# Designing a nanobody against a cupin barrel protein

The target is a Cupin 2 conserved barrel domain-containing protein from Actinomycetes, possibly a single domain of it: MARTGGRDVLVQKVVIDAGGSSGWHHHPGMVIVAVQSGSVTVWDSDCSREQYGPGLPNGSVFVEHGDEPGLVTSTAGATLYATFVAPSSDPPVFRIEDNPQPCP

The starting binder is a nanobody (VHH): QVQLVESGGGLVQPGRSLRLSCAASGYDISDDFVAWYRQAPGKQRELVASITSGGRGFYADSVKGRFTISRDNGKNTVYLQMNSLKPEDTAVYYCNVNPGFYWGQGTQVTVSS

In silico complex, binder last:
Amino acid sequence: MARTGGRDVLVQKVVIDAGGSSGWHHHPGMVIVAVQSGSVTVWDSDCSREQYGPGLPNGSVFVEHGDEPGLVTSTAGATLYATFVAPSSDPPVFRIEDNPQPCP
Amino acid sequence: QVQLVESGGGLVQPGRSLRLSCAASGYDISDDFVAWYRQAPGKQRELVASITSGGRGFYADSVKGRFTISRDNGKNTVYLQMNSLKPEDTAVYYCNVNPGFYWGQGTQVTVSS
């Protein structure tokens, strides 16, 4: 993690087991995600979904914007690298849980 | 499969200390940002402390000076040393890695006379 210009920056490897889910959440800032292996389904608050991963039509990189709830799932599992960019805080915050869930 | 197991909770009198452990298996957390959260009945889960991969700790104002987060990467484990415990520290304590994907089952801490 780096702290610069009023931002906290975290680059994190994320490993999702088969059937794994992030739960509905949003971020205080932007997140750039690269899918290294496997695939994920990214769900938006309007219940639309997109799949990402190497060789898939949408590509292996996606961006989560900081003010909109999202859900990330993987049926077969995936390895991701995520760059979180958030306003600095003490302690640092990179994730905010959403309740109630946007999609039934 | 990645699993997190919290331990070290219990019932203690105010002013006493507890040391919580978060042991990870199926995944090496040495490069991970790890956080401790707590949740009291009827309240939302709140961030208590976090630690970088390099061992720099951060704390909520309510626990600064009393709690210390640390890690032992050789044991794939993160600790929360809780000193000078108060009744308002009563909660289930959870550890979290991979910002939000993996949580432990929680360990109960009760501070009561």

The site includes a target strand carrying Leu10 and Gln12 through Ile16, along with nearby Asp17, Ser22 and Phe84. It extends to the target's Asp90 to Arg95 loop and N-terminal Met1. The binder's CDR1 and CDR3 meet the strand, while CDR2 faces Met1 and the loop's prolines. Numbering is sequential along each chain and follows no antibody scheme.

All structures and binding effects here come from computation, not experiment. Every change is in the binder, and each mutant is compared with the template, meaning the best design so far.

## CDR3 and the target strand

The first mutant, p.Asn98Phe, is predicted to weaken binding. In the template, Asn98 rests against target Val14. A phenyl ring seems a reasonable partner for valine, but the mutant cannot be placed reliably on the target, so its contacts are unknown. The ring may be hard to accommodate in the loop as it stands.

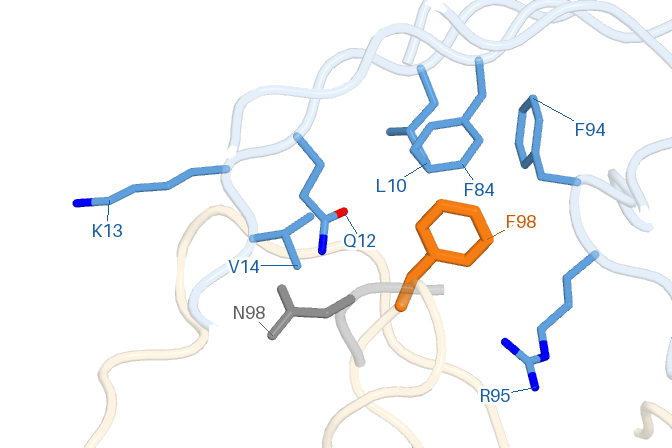
The change p.Asn98Phe, with the old side chain gray, the new one orange, and target residues including Gln12, Val14 and Phe84 blue. These views use one predicted model apiece and draw its polar contacts as dashes; the text counts only contacts that most of the models share.

Next door, p.Pro99Arg is predicted to be damaging. Binder Pro99 lies against target Gln12 and Phe84, and no dependable model shows where arginine would go. Plausibly, a long charged side chain is costly to bury beside that aromatic ring.

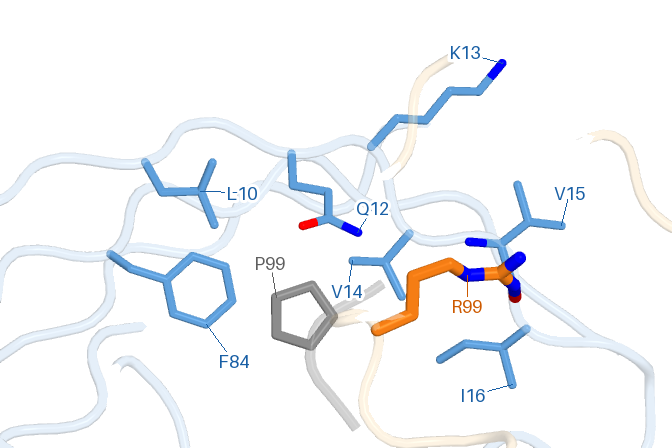
The change p.Pro99Arg, with target Leu10, Gln12, Val14 and Phe84.

Combining p.Asp31His, p.Asn98Asp, p.Pro99Thr and p.Tyr102Trp lowers predicted affinity. Binder Asp31 only grazes target Gln12, but Asn98 and Pro99 both sit on the strand, and Tyr102 hydrogen-bonds to the backbone of target Val15 and Asp17. Much of the CDR3 contact surface is thus altered at once. The resulting complex is uncertain, and no single change can be blamed.

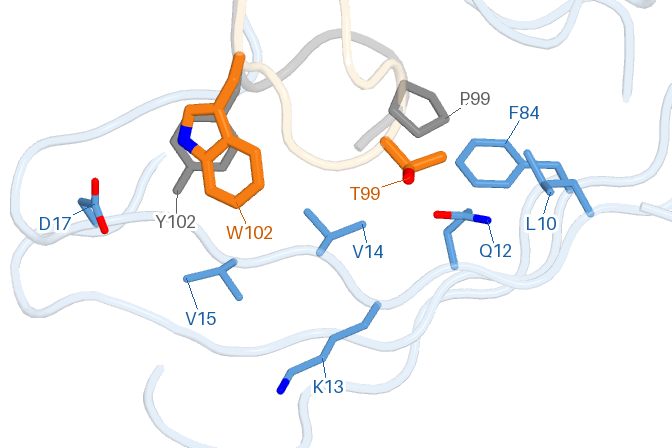
The changes p.Pro99Thr and p.Tyr102Trp, with target Gln12, Val15, Asp17 and Phe84.

## Around the target's N terminus and proline loop

In CDR2, p.Thr52Phe gives a predicted loss. Binder Thr52 makes only glancing contact with target Met1. A larger hydrophobic group could in principle reach further over the methionine, but no convincing bound arrangement emerges, perhaps for lack of room.

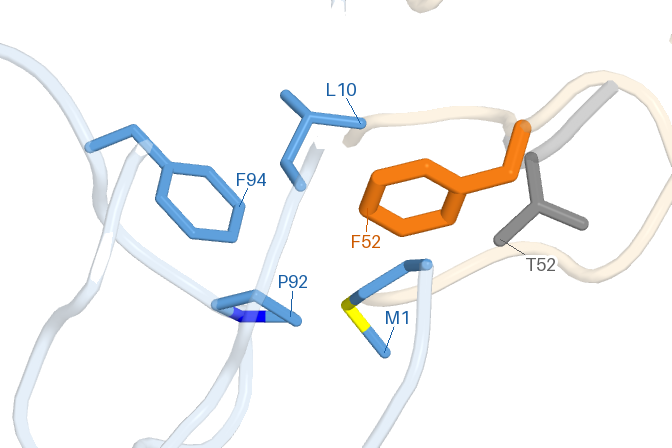
The change p.Thr52Phe, with target Met1, Leu10, Pro92 and Phe94.

Predicted affinity decreases with p.Phe33Trp in CDR1. Binder Phe33 sets its ring against target Leu10 and Phe94, while its backbone hydrogen-bonds to target Gln12. The mutant's placement is unresolved, but a patch that suits a phenyl ring may not accept the wider indole.

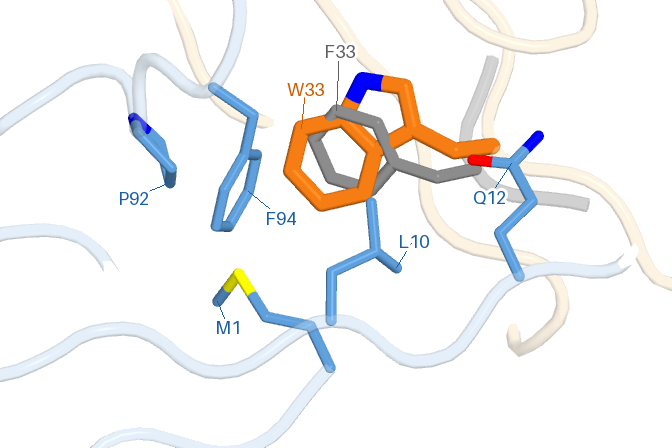
The change p.Phe33Trp, with target Leu10, Gln12 and Phe94.

The mutant p.Tyr59Trp is predicted to weaken binding. Binder Tyr59 sits at the margin, just brushing target Asp90 and Pro91. With so little contact to lose and no trustworthy model of the mutant complex, the contacts do not explain this result.

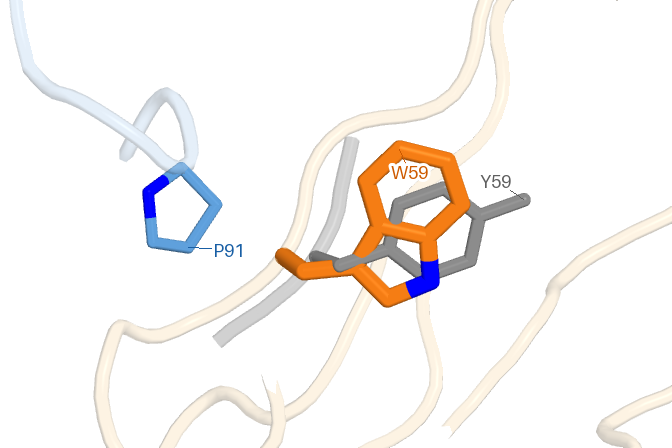
The change p.Tyr59Trp, with target Pro91.

Back at position 52, p.Thr52Leu is predicted to be damaging. As with phenylalanine, threonine's light touch on target Met1 gives way to an uncertain complex. Both replacements are larger and lack a hydroxyl, which suggests that a small or polar residue suits this spot.

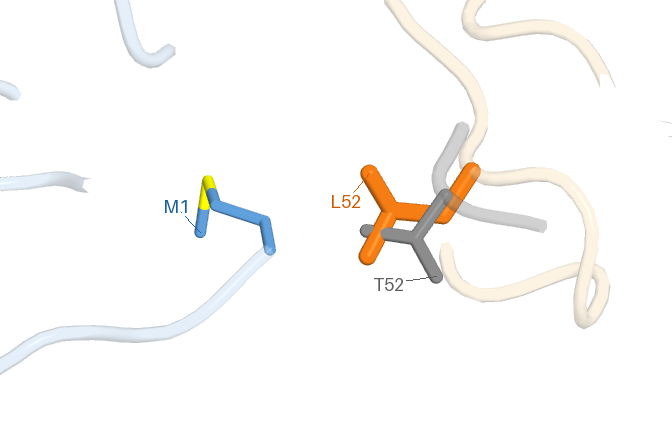
The change p.Thr52Leu, with target Met1.

A mutant carrying p.Asp31Gln, p.Phe58Val, p.Pro99Trp and p.Gly100Trp has lower predicted affinity. Binder Phe58 covers target Met1, Pro91 and Pro92, a surface that valine probably cannot span. CDR3 also takes on adjacent tryptophans, one where Gly100 only skims target Ser22 and Arg95. Lost packing and crowding are both possible, but the changes are not separated and the binding geometry is unclear.

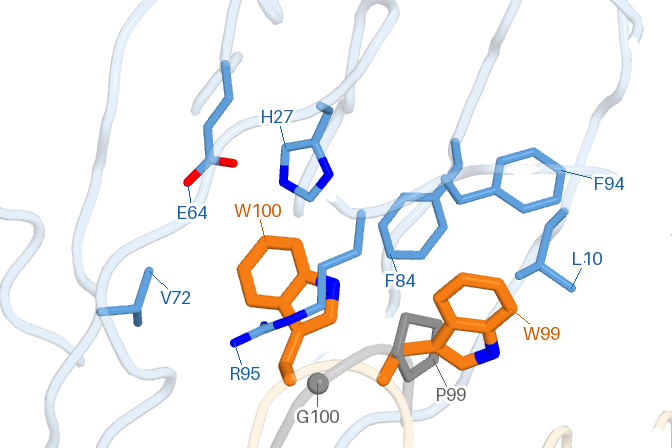
The changes p.Gly100Trp and p.Pro99Trp, with target Leu10, Phe84, Phe94 and Arg95.

In CDR2, p.Ser50Asn is predicted to be advantageous. Binder Ser50 hardly reaches target Pro91 and Pro92, whereas Asn50 hydrogen-bonds to the Pro92 backbone. Proline has no backbone NH, but its carbonyl is a good acceptor, and the longer amide side chain appears to supply a donor at a suitable distance. This mutant becomes the template.

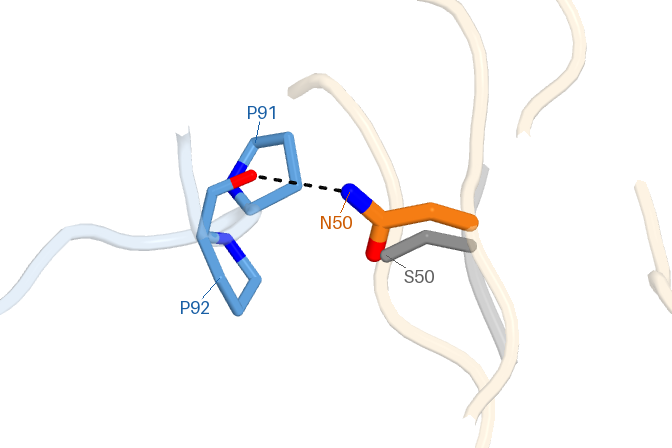
The change p.Ser50Asn, with target Pro91 and Pro92.

## The hydrophobic surface and its borders

Together, p.Phe33Ser, p.Asn50Ser, p.Gly100Ala and p.Phe101Ile produce a large predicted loss. In the template, Phe33 touches target Met1, Leu10, Pro92 and Phe94, and Phe101 spreads over target Val14, Ile16, Ser21, Ser22 and Val72. The mutant gives up both rings and the Asn50 amide while adding a methyl group at position 100. It has no reliable bound model, and any of these changes could contribute.

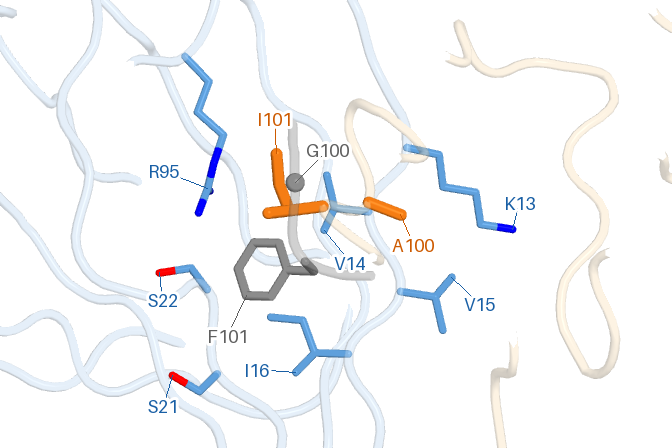
The changes p.Phe101Ile and p.Gly100Ala, laid onto the template's pose, with target Val14, Ile16, Ser22 and Arg95.

With p.Pro99Ile, predicted affinity increases greatly. Binder Pro99 contacts target Gln12, Val14 and Phe84, and its backbone hydrogen-bonds to target Arg95. Ile99 keeps all of these except Val14 and adds packing against target Leu10 and Arg95, although binder Asp32 stops packing against Gln12. A branched aliphatic side chain seems to fill this largely nonpolar patch better than proline does. Given the arginine result, simply removing proline is unlikely to be the explanation. Ile99 joins Asn50 in the template.

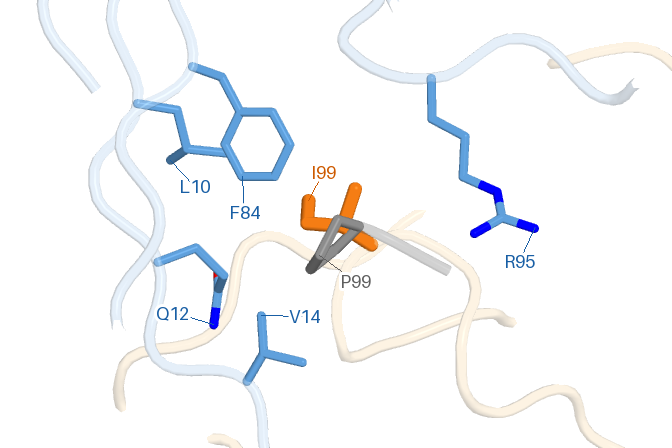
The change p.Pro99Ile, with target Leu10, Gln12, Val14, Phe84 and Arg95.

The mutant p.Tyr59Asn is predicted to be tolerated, with essentially no difference from the template. Like tyrosine, Asn59 only brushes target Asp90 and Pro91. The ring therefore appears dispensable, though the tryptophan result warns that not every residue fits here. The template keeps Tyr59.

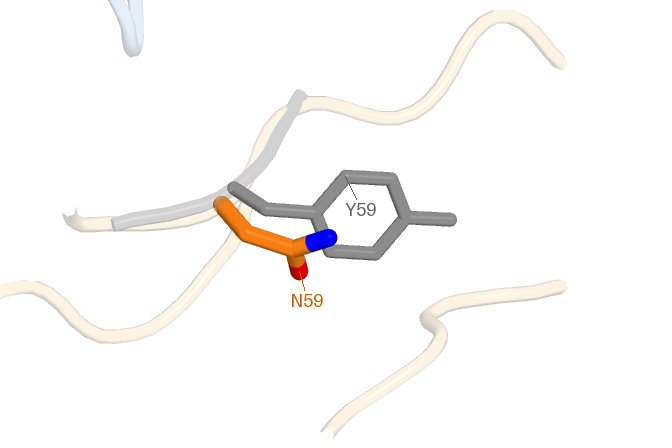
The change p.Tyr59Asn, with no target residue near enough to be drawn.

The combination of p.Phe58Tyr, p.Asn98Phe, p.Phe101Ile and p.Tyr102Arg is predicted to strengthen binding. Binder Tyr58 retains the packing against target Met1, Pro91 and Pro92. Phe98 lies against target Val14 and Val15, giving up the hydrogen bond that Asn98 makes to the Val15 backbone in the template. Ile101 keeps target Ile16 and Ser22 but loses Val14 and Ser21. Arg102 trades tyrosine's contacts with target Val15 and the Asp17 backbone for a salt bridge to Asp17.

Neighbouring residues adjust too. Binder Tyr27 moves its packing from target Val15 to Lys13, Asp32 packs against target Gln12 again, and Ile99 reaches target Phe94. Binder Val2 loses its backbone hydrogen bond to target Asp17, and Phe33 loses contact with target Pro92.

The charge pair and the nonpolar cover over the valines are plausible contributors, but none of the changes can be credited alone. Notice that p.Asn98Phe by itself is a predicted loss in the starting design, so its effect may depend on neighbours such as Ile99 and the smaller Ile101. All four changes enter the template.

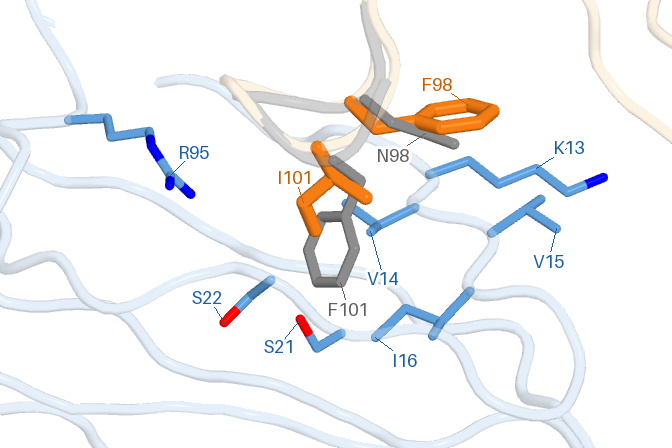
The changes p.Phe101Ile and p.Asn98Phe, with target Val14, Val15, Ile16 and Ser22.

## The CDR3 turn and the CDR2 rim

For p.Gly100Glu, predicted affinity is much lower. Binder Gly100 has only marginal contact with target Ser22 and Arg95. Glu100 gains a hydrogen bond to the backbone of target Asp17, but brings its negative charge close to that residue's carboxylate. Binder Ile99 also loses its packing against target Gln12. Repulsion and a disturbed loop probably outweigh the added bond.

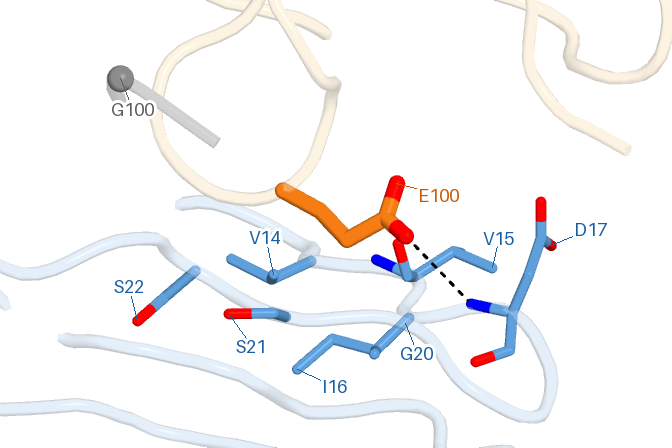
The change p.Gly100Glu, with the template laid onto the mutant's pose and target Val15, Ile16, Asp17 and Ser22 shown.

Making p.Phe33Ile, p.Ile99Trp, p.Gly100Asp and p.Ile101Met at once is predicted to be severely damaging. Binder Phe33 and Ile99 share the target's Leu10 and Phe94 patch, and Ile101 rests on target Ile16 and Ser22. This mutant reshapes all three side chains and again puts an acid at position 100. Its position on the target is not well defined, and the loss cannot be apportioned.

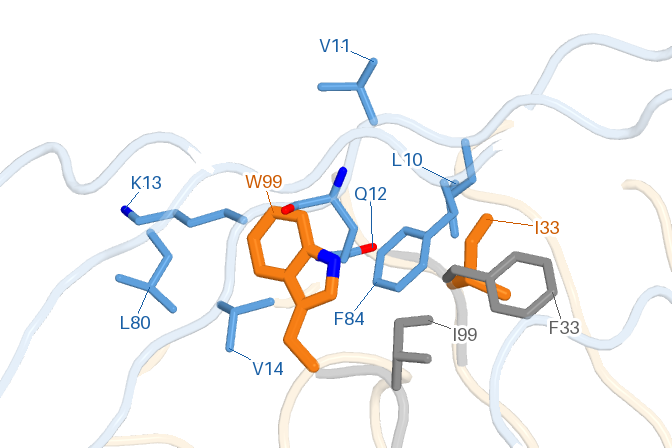
The changes p.Ile99Trp and p.Phe33Ile, laid onto the template's pose, with target Leu10, Gln12, Val14 and Phe84.

The single change p.Gly100Val sharply decreases predicted affinity. Val100 merely grazes target Val15, but its neighbours rearrange. Binder Phe98 leaves target Val14 and Val15 for Phe84, Tyr27 shifts from target Lys13 to Val15, and Phe33 regains target Pro92. Since valine is neutral, charge alone cannot account for the losses at position 100. More likely, glycine allows a loop shape or a close approach that these side chains obstruct.

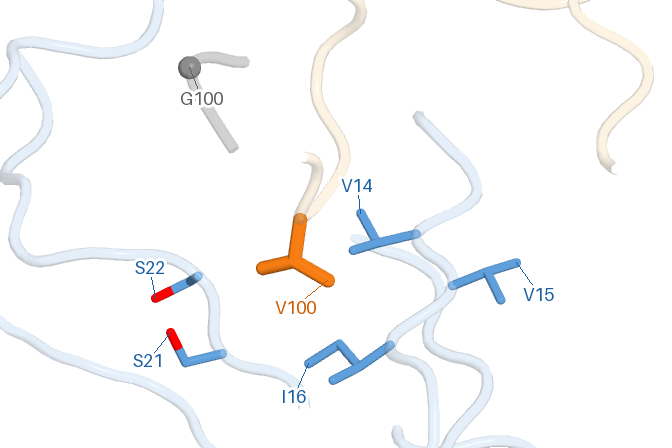
The change p.Gly100Val, with the template laid onto the mutant's pose and target Val14, Val15, Ile16 and Ser22 shown.

In CDR2, p.Arg56Glu brings a predicted gain. Neither residue makes a persistent contact with the target, so direct contacts do not explain it. In the starting complex, however, binder Arg56 lies near target Arg3, and reversing the charge may improve longer-range electrostatics. The change is kept.

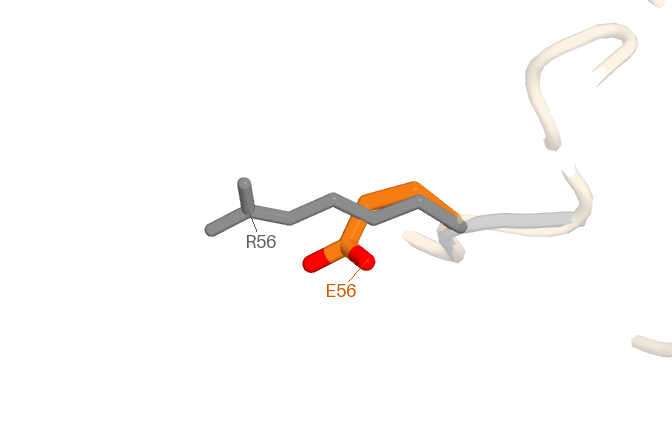
The change p.Arg56Glu, with no target residue close enough to appear.

## The whole interface

The best design carries p.Ser50Asn, p.Arg56Glu, p.Phe58Tyr, p.Asn98Phe, p.Pro99Ile, p.Phe101Ile and p.Tyr102Arg. Its predicted affinity is much higher than that of the starting nanobody, and its interface is modelled with confidence.

Its sequence is: QVQLVESGGGLVQPGRSLRLSCAASGYDISDDFVAWYRQAPGKQRELVANITSGGEGYYADSVKGRFTISRDNGKNTVYLQMNSLKPEDTAVYYCNVFIGIRWGQGTQVTVSS

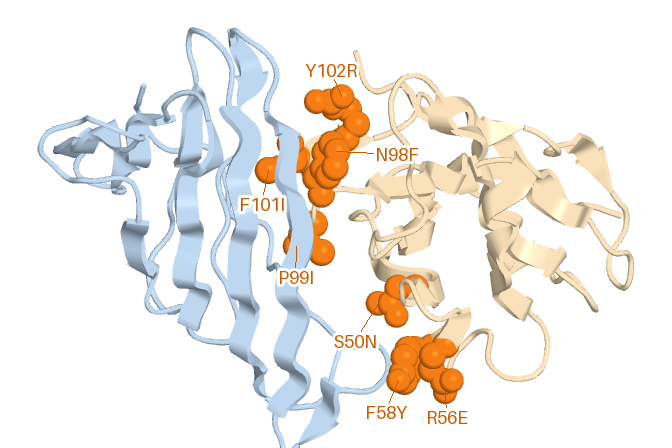
The final complex, with the target pale blue, the binder pale orange, and side chains that differ from the start as orange spheres.

Against this target, the predictions favor a well-fitted hydrophobic centre with polar contacts around it. The clearest preference is for a branched aliphatic residue at binder position 99, where isoleucine meets target Leu10, Gln12, Phe84 and Phe94. Beside it, binder Phe33 supplies a phenyl ring for the same patch, and Asp32 hydrogen-bonds to target Gln12. Nonpolar Phe98 and Ile101 cover target Val14 through Ile16, while positively charged Arg102 pairs with target Asp17 and, in the final model, hydrogen-bonds to the Val15 backbone. Those three residues are supported only as a set, together with Tyr58.

At the target's proline loop, the predictions favor an amide at binder position 50 that can reach the Pro92 backbone. The best design also keeps an aromatic ring at position 58, Leu47 against target Pro91, and a salt bridge from Lys64 to target Asp90. At binder position 56, glutamate is preferred to arginine.

The predictions argue against arginine at binder position 99, tryptophan at 33 or 59, and large hydrophobic residues at 52. They argue especially strongly for keeping Gly100, which hardly contacts the target but appears to let its CDR3 neighbours settle against it.